The target is a DUF7674 family protein from Alphaproteobacteria, or possibly one domain of it. Its binding site is largely helical, with adjoining loops, and mixes hydrophobic side chains with acidic and polar ones.

Target sequence: MSAINISFCCHLAFIFPELLSLLEEHLKDNTGEILPHLLMYDYCQLVSNDLGNRPWHKELLHTLEKIYSETDDDISNLIAVSFIESIHFTNDLDNKYTSLLGPKLLKHYNLVFKGYKT

The binder is a nanobody that starts from this sequence: QVQLQESGGGLVAAGGSLRLSCAASGNISSIRRMGWYRQAPGKERELVASINRFGSTSYADSVKGRFTISRDNAKNTVYLAMASLKPEDTAVYYCAALVMTVSKDSSYVLKYTDYWGQGTQVTVSS

Co-folded model of the target and the binder:
């Protein structure tokens, strides 16, 4: 459990009110506890709904790109492994989804899913 | 654990319609995506349609415009409405559920598990 990761998930729902009902459902489903990696997966999947046609989708992805660094910090790891890699679970929407990513996040996705040929 | 029960398969004439149902039971709060796969004789199992918990859908190109996936959250049931059926749609159709959980005893990392139904035969006659 990471207080920084919990705080970040809550902060995103504060900036992007479209995430708030999902945060509330998460708390109800998990006995008042925030599980940051699961919540970030769910945030990723919510964005796939009407993907790219809602301005807050692009604003959220832009915000994640700005915050993400390739250094070993908790928030960047959470973004990478639980938001960006979870795009894989959007089935054939993944090409459209990744077309909306900034260069750092796209690089991470491609290293995991297009670079595993070895 | 999640159990999946398909129904609604059968024999139908080309151009006809069918509706498949898949009822989920067990640890349903952990389900994040449900969908339909199909496998025709001598072919690989392929994704037909899926729907996530927020209603976002995905379809194979071969069924777009003819098939519609939908969900009834109160019944924990996913439906595949199949219209304008063709002989090449003949296959065993499998319901699948993607379950996502976290491990509380290590680092709260995501864990993925796929569950499958037994399959239901759809046969489209010329």

Residues are numbered sequentially along each chain, not by an antibody scheme. All structures and binding effects here are computed rather than measured, so they may be mistaken.

At the start, the nanobody's CDR3 loop lies against a mostly hydrophobic patch that includes target Leu35, Leu38, Tyr41 and Phe89. CDR1 and CDR2 supply the polar contacts, and binder Phe54 rests against target Leu22, Asp42, Gln45 and Leu46. Each trial mutates the template, meaning the best nanobody so far.

Trial 1 makes Tyr112→Phe in CDR3, and predicted binding is weaker. The ring still meets target Phe89 without its hydroxyl, but binder Leu98 loses contact with that same residue. This suggests a disturbance of the local packing, and the template keeps its tyrosine.

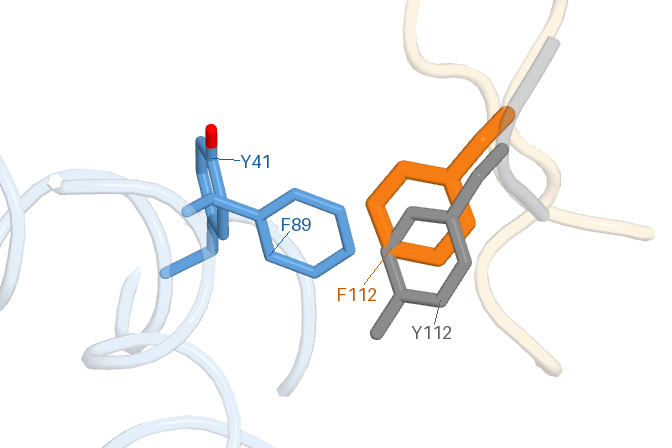
Tyr112→Phe is shown near target Tyr41 and Phe89, with the old side chain gray, the new one orange and target residues blue. These views use one predicted model apiece and draw its polar contacts as dashes; the text goes by what most predictions agree on, which may be fewer bonds.

Trial 2 combines Leu98→Phe and Leu110→Phe in CDR3. Predicted binding is far weaker, and both are discarded. Phe110 retains the leucine's contacts with target His37, Leu38, Tyr41 and Ser82, whereas Phe98 loses target Phe89 and finds no lasting partner. The larger rings may fit poorly, although the paired change leaves their separate costs unknown.

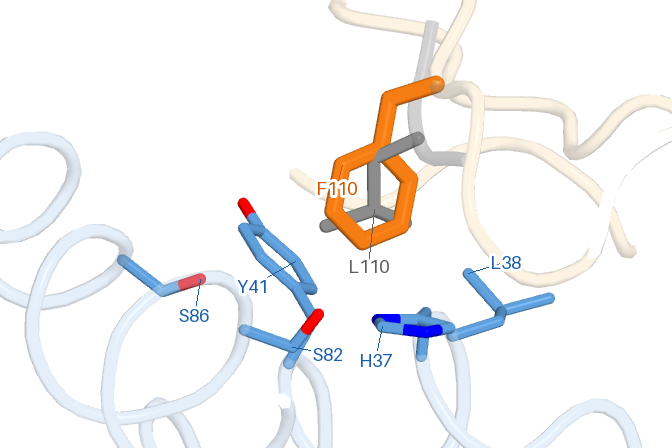
Leu110→Phe is shown among target His37, Leu38, Tyr41, Ser82 and Ser86.

In trial 3, Val102→Ala and Val109→Pro in CDR3 give stronger predicted binding. The smaller Ala102 still reaches target Leu35, and Pro109 settles against target Val81, where the valine had no consistent contact. Binder Tyr108 loses touch with target Met1. Proline may both add hydrophobic contact and stiffen the loop, but neither mutation is tested alone. Both enter the template.

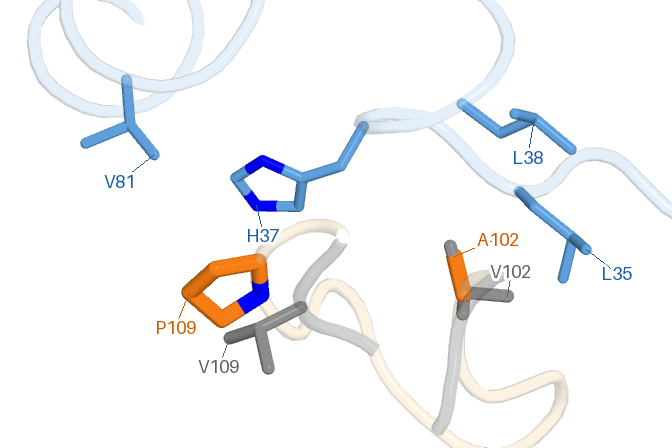
Val102→Ala and Val109→Pro appear with target Leu35, His37, Leu38 and Val81.

Trial 4 repeats Tyr112→Phe on this new template, and predicted binding is again weaker. Either ring contacts target Phe89, and binder Ser58 even gains packing against target Asn91. The contacts do not explain the decline, and Tyr112 stays.

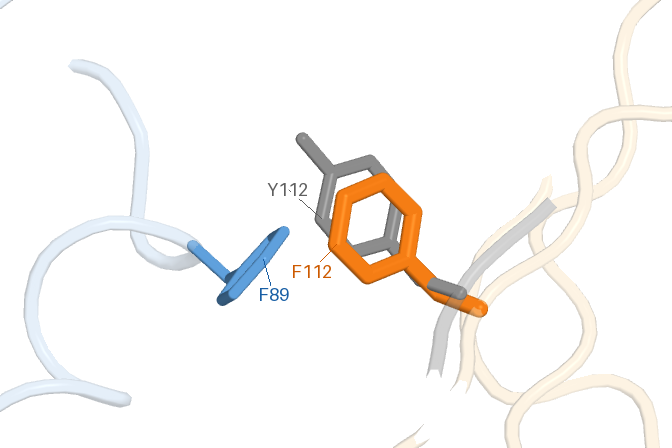
Tyr112→Phe is drawn beside target Phe89.

Ser58→Gln in CDR2, trial 5, leaves predicted binding about the same. The serine's hydrogen bond to target Asp92 gives way to hydrogen bonding and packing with target Asn91. Meanwhile, binder Arg33 and Ser50 lose their hydrogen bonds to that asparagine, and binder Asn52 loses its bond to target Ser48. The longer amide seems only to redistribute polar contacts, and it is not kept.

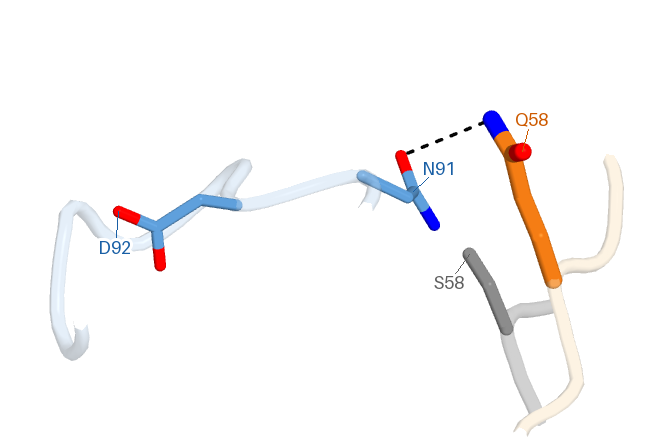
Ser58→Gln is shown with target Asn91 and Asp92.

With Tyr112→Ile in trial 6, predicted binding is weaker. Isoleucine still touches target Phe89. Elsewhere, binder Lys64 gains a salt bridge to target Asp92, while binder Arg33 loses its hydrogen bond to target Asn91. A branched aliphatic group may be a poor substitute for a flat ring beside the target's phenylalanine. The template is unchanged.

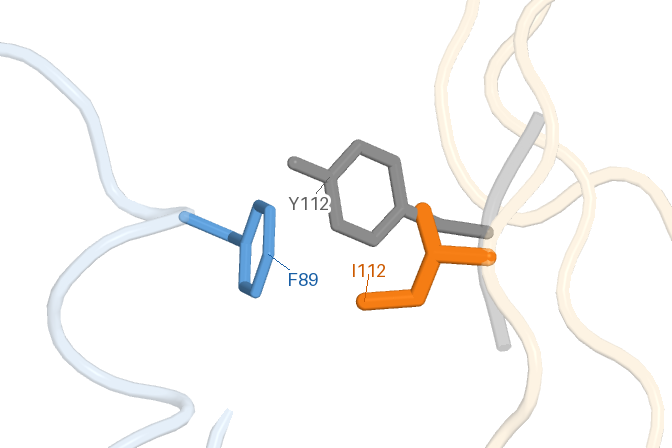
Tyr112→Ile appears next to target Phe89.

Trial 7 introduces Ser58→Arg, with little change in predicted binding. Arginine replaces the hydrogen bond to target Asp92 with a salt bridge and packing, and binder Ser29 picks up target Asp29. However, binder Ser50 and Asn52 lose their hydrogen bonds to target Asn91 and Ser48, and binder Phe54 leaves target Asp42. The gains and losses plausibly cancel, and serine remains.

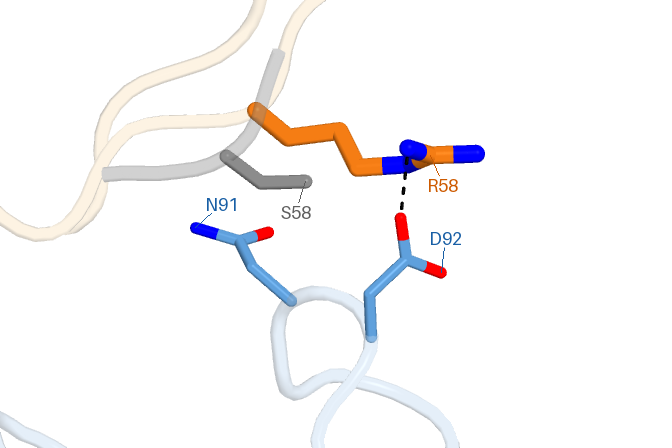
Ser58→Arg is drawn with target Asn91 and Asp92.

Trial 8 pairs Arg53→Gly in CDR2 with Leu110→Pro in CDR3, and predicted binding is far weaker. In the template, Arg53 forms salt bridges with target Glu25 and Asp42, while Leu110 lies against target His37, Leu38 and Tyr41. The mutant cannot be placed reliably on the target, so its contacts are unknown. Lost charge pairing, lost packing and altered backbone flexibility could all contribute. Neither mutation is retained.

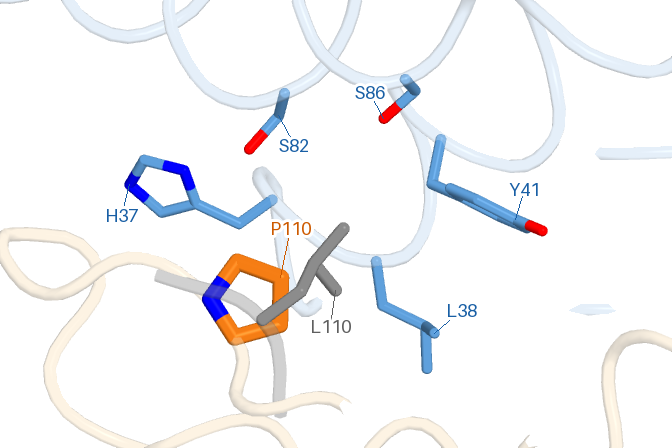
Leu110→Pro is shown with target His37, Leu38, Tyr41, Ser82 and Ser86.

Pro109→Ser and Leu110→Thr, made together in trial 9, weaken predicted binding greatly. Ser109 only grazes target His37 and Val81, whereas proline packed against the valine. Thr110 keeps target His37 and Leu38 but no longer reaches Tyr41. Small polar side chains probably cover this patch too thinly, though the loss cannot be assigned to either alone. The template stands.

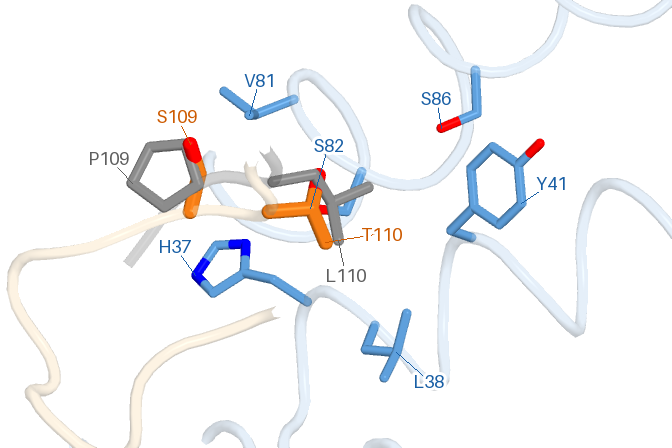
Pro109→Ser and Leu110→Thr appear with target His37, Leu38, Tyr41 and Val81.

Trial 10 makes Met100→Asn and Tyr112→Asn in CDR3. Predicted binding is much weaker, and the pair is dropped. The original side chains rest on target Tyr41 and Phe89 respectively, but the mutant has no dependable modelled placement. A reasonable inference is that short polar amides suit one or both of these aromatic surfaces poorly.

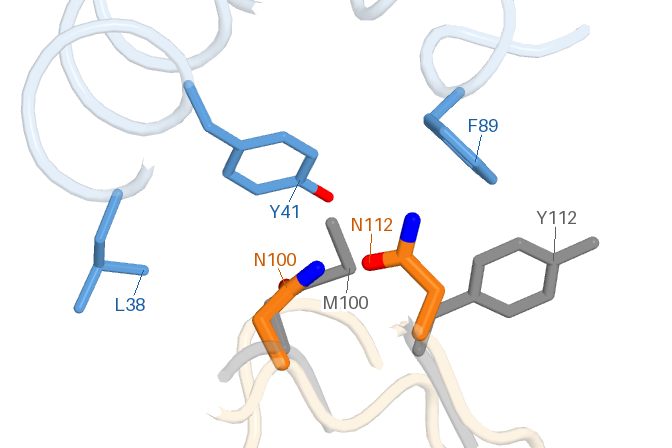
Met100→Asn and Tyr112→Asn are drawn with target Leu38, Tyr41 and Phe89.

In trial 11, Arg53→Ser with Tyr112→Trp gives weaker predicted binding. Tryptophan maintains contact with target Phe89, but serine makes nothing lasting in place of the salt bridges to target Glu25 and Asp42. Its CDR2 neighbours also suffer: Asn52 loses its hydrogen bond to target Ser48, and Phe54 loses packing with target Asp42 and a backbone hydrogen bond to target Asn49. Removing the arginine may loosen this loop, although the tryptophan could also contribute. Both are set aside.

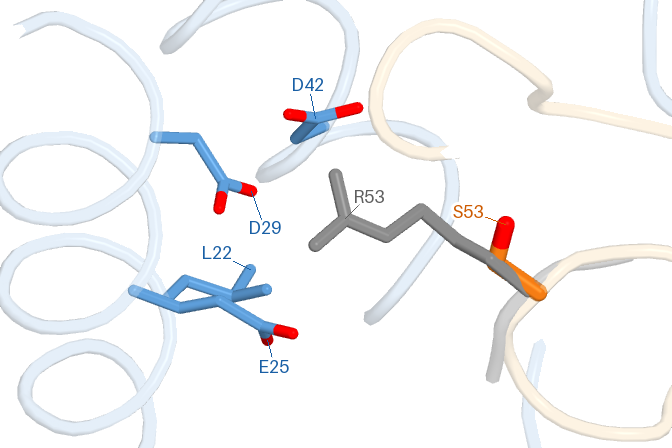
Arg53→Ser is shown near target Leu22, Glu25, Asp29 and Asp42.

Trial 12 tests Ser58→Asp, and predicted binding is essentially unchanged. Aspartate gives up the hydrogen bond to target Asp92 and lies against target Asn91. Binder Arg33, Ser50 and Asn52 lose hydrogen bonds, while binder Ser29 and Phe54 gain contact with target Asp29 and Asn49 respectively. Position 58 appears to tolerate either charge without benefiting, and the template keeps serine.

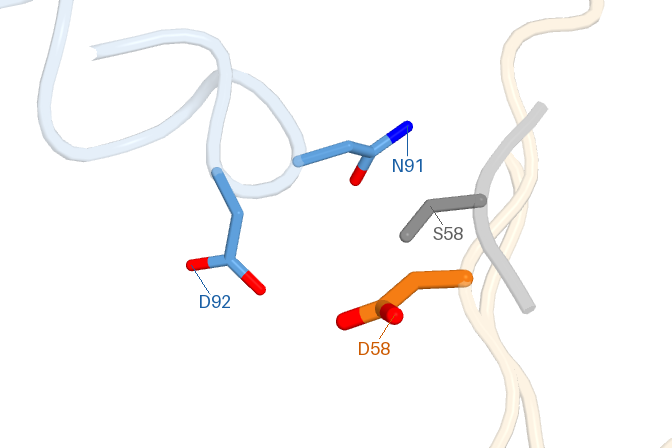
Ser58→Asp appears beside target Asn91 and Asp92.

After Ser56→Lys in CDR2, trial 13, predicted binding stays about level. Serine hydrogen bonds to the backbone of target Ser48 and touches target Asn49, whereas lysine extends to target Leu93. The backbone of binder Ser106 gains a hydrogen bond to target His37, and binder Asn52 loses its bond to target Ser48. This looks like an even exchange, and it is not carried forward.

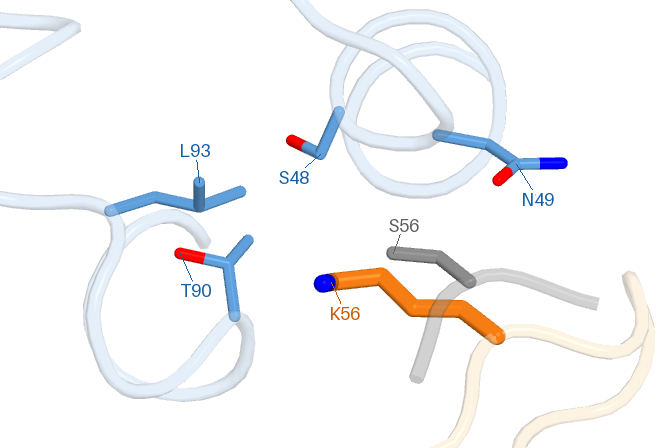
Ser56→Lys is drawn with target Ser48, Asn49, Thr90 and Leu93.

Trial 14 makes Met100→Val in CDR3, and predicted binding is stronger. Methionine contacts target Tyr41, while valine meets both Tyr41 and Leu38. Elsewhere, binder Ser56 adds hydrogen bonding and packing with target Ser48, and binder Lys64 forms a salt bridge with target Asp92. Valine remains hydrophobic but is shorter and less flexible, which may let the surfaces settle together more closely. Val100 joins the template.

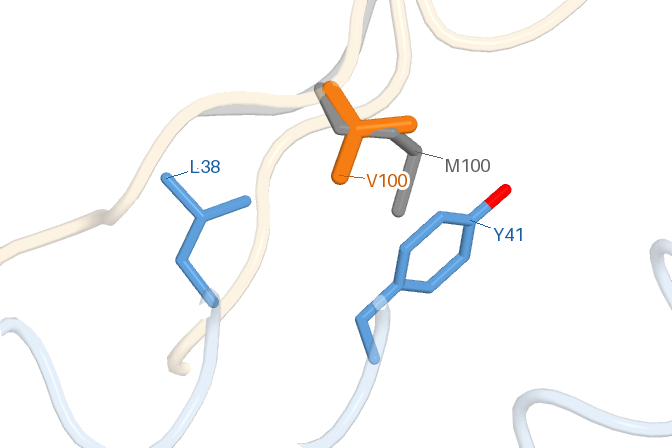
Met100→Val is shown against target Leu38 and Tyr41.

Trial 15 returns to Tyr112→Phe, which this time leaves predicted binding about the same. With Val100 in the binder, either ring contacts both target Tyr41 and Phe89. That broader packing may make the hydroxyl less important than in earlier templates, an example of how a mutation's effect can depend on its surroundings. Tyr112 is retained.

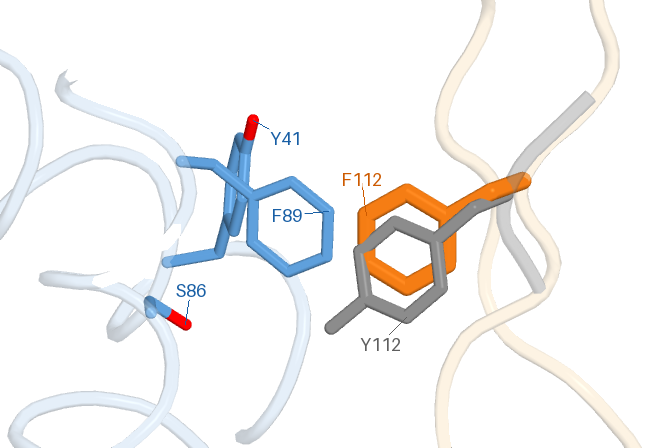
Tyr112→Phe appears with target Tyr41, Ser86 and Phe89.

Ser58→Arg recurs in trial 16 and makes no appreciable difference to predicted binding. Serine in this template only brushes target Asn91 and Asp92, while arginine lies along target Asn91 and Leu93. Binder Ser56 gains hydrogen bonds to target Asn91, but binder Ser50 and Asn52 lose their bonds to the target. Once more the polar network seems to rearrange without net gain, and the template stays as it is.

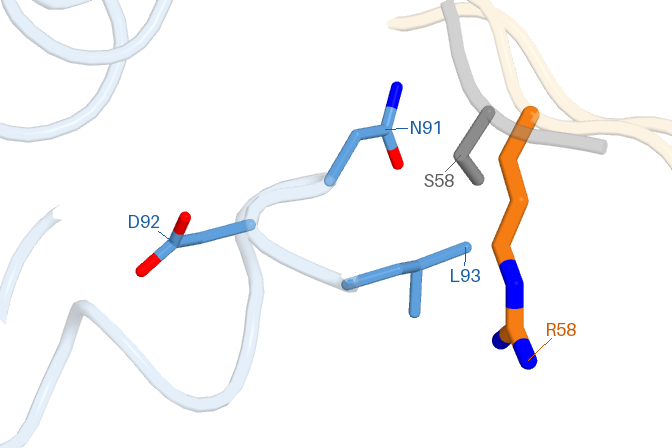
Ser58→Arg is drawn near target Asn91, Asp92 and Leu93.

Trial 17 introduces Arg32→Ser in CDR1, giving stronger predicted binding. Arginine packs against target Tyr41 and Asp42 and forms a salt bridge with the latter. Serine gives up the aspartate but keeps the tyrosine contact and adds a hydrogen bond to it. Binder Leu47, in the framework, now reaches target Leu93, and binder Ser58 bonds to the backbone of target Thr90 and Asn91. Some contacts of binder Arg33, Lys64 and Val100 disappear. The smaller side chain may let the nanobody seat itself in a way that outweighs these losses. Ser32 enters the template.

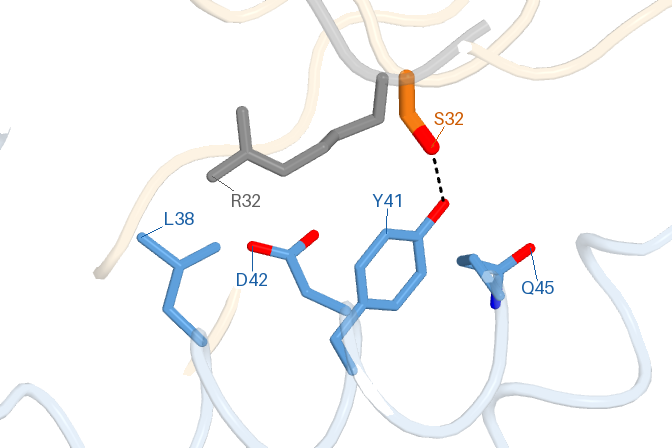
Arg32→Ser is shown with target Leu38, Tyr41, Asp42 and Gln45.

In trial 18, Arg33→Glu in CDR1 weakens predicted binding. Arginine hydrogen bonds to the backbone of target Phe89 and Thr90 and lies against target Thr90 and Asn91. Glutamate bonds to target His88 instead. Binder Leu47 loses target Leu93, and binder Ser50 and Asn52 lose hydrogen bonds. A carboxylate cannot donate hydrogen bonds to backbone carbonyls as arginine can, which probably accounts for the poorer fit. Arg33 stays.

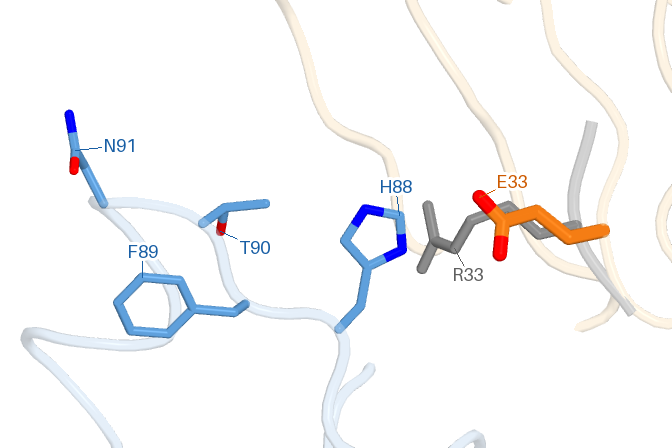
Arg33→Glu appears with target His88, Phe89, Thr90 and Asn91.

The best design is the template from trial 17, carrying Arg32→Ser, Met100→Val, Val102→Ala and Val109→Pro. Its predicted binding is far stronger than that of the starting nanobody, and its interface is modelled with confidence.

Final sequence: QVQLQESGGGLVAAGGSLRLSCAASGNISSISRMGWYRQAPGKERELVASINRFGSTSYADSVKGRFTISRDNAKNTVYLAMASLKPEDTAVYYCAALVVTASKDSSYPLKYTDYWGQGTQVTVSS

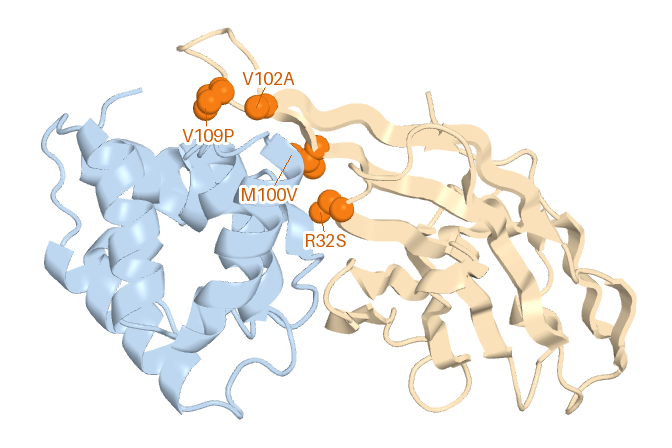
The whole final complex shows the target in pale blue and the binder in pale orange, with side chains that differ from the start as orange spheres.

Against this target, the predictions favor compact hydrophobic side chains in CDR3: Val100 on target Tyr41, Ala102 on target Leu35, Pro109 on target His37 and Val81, and Leu110 across target His37, Leu38 and Tyr41. Binder Leu98 and Tyr112 cover target Phe89. Tyrosine is the most dependable choice at 112, with phenylalanine matching it only after Val100 is in place.

On the polar side, they favor a small serine at binder position 32, Arg33 against the backbone of target Phe89 and Thr90, and Arg53 facing target Glu25 and Asp42. Binder Ser50, Asn52 and Phe54 support this region in the model but are never mutated. Positions 56 and 58 accept the other polar or charged residues tried, without predicted gain.

The changes to avoid are glutamate at 33 and isoleucine at 112 and, on the evidence of paired mutations, loss of Arg53, bulky rings at 98 and 110, proline at 110, and small polar residues over the hydrophobic patch. A new salt bridge or hydrogen bond is no assurance of stronger predicted binding, because it may displace contacts nearby.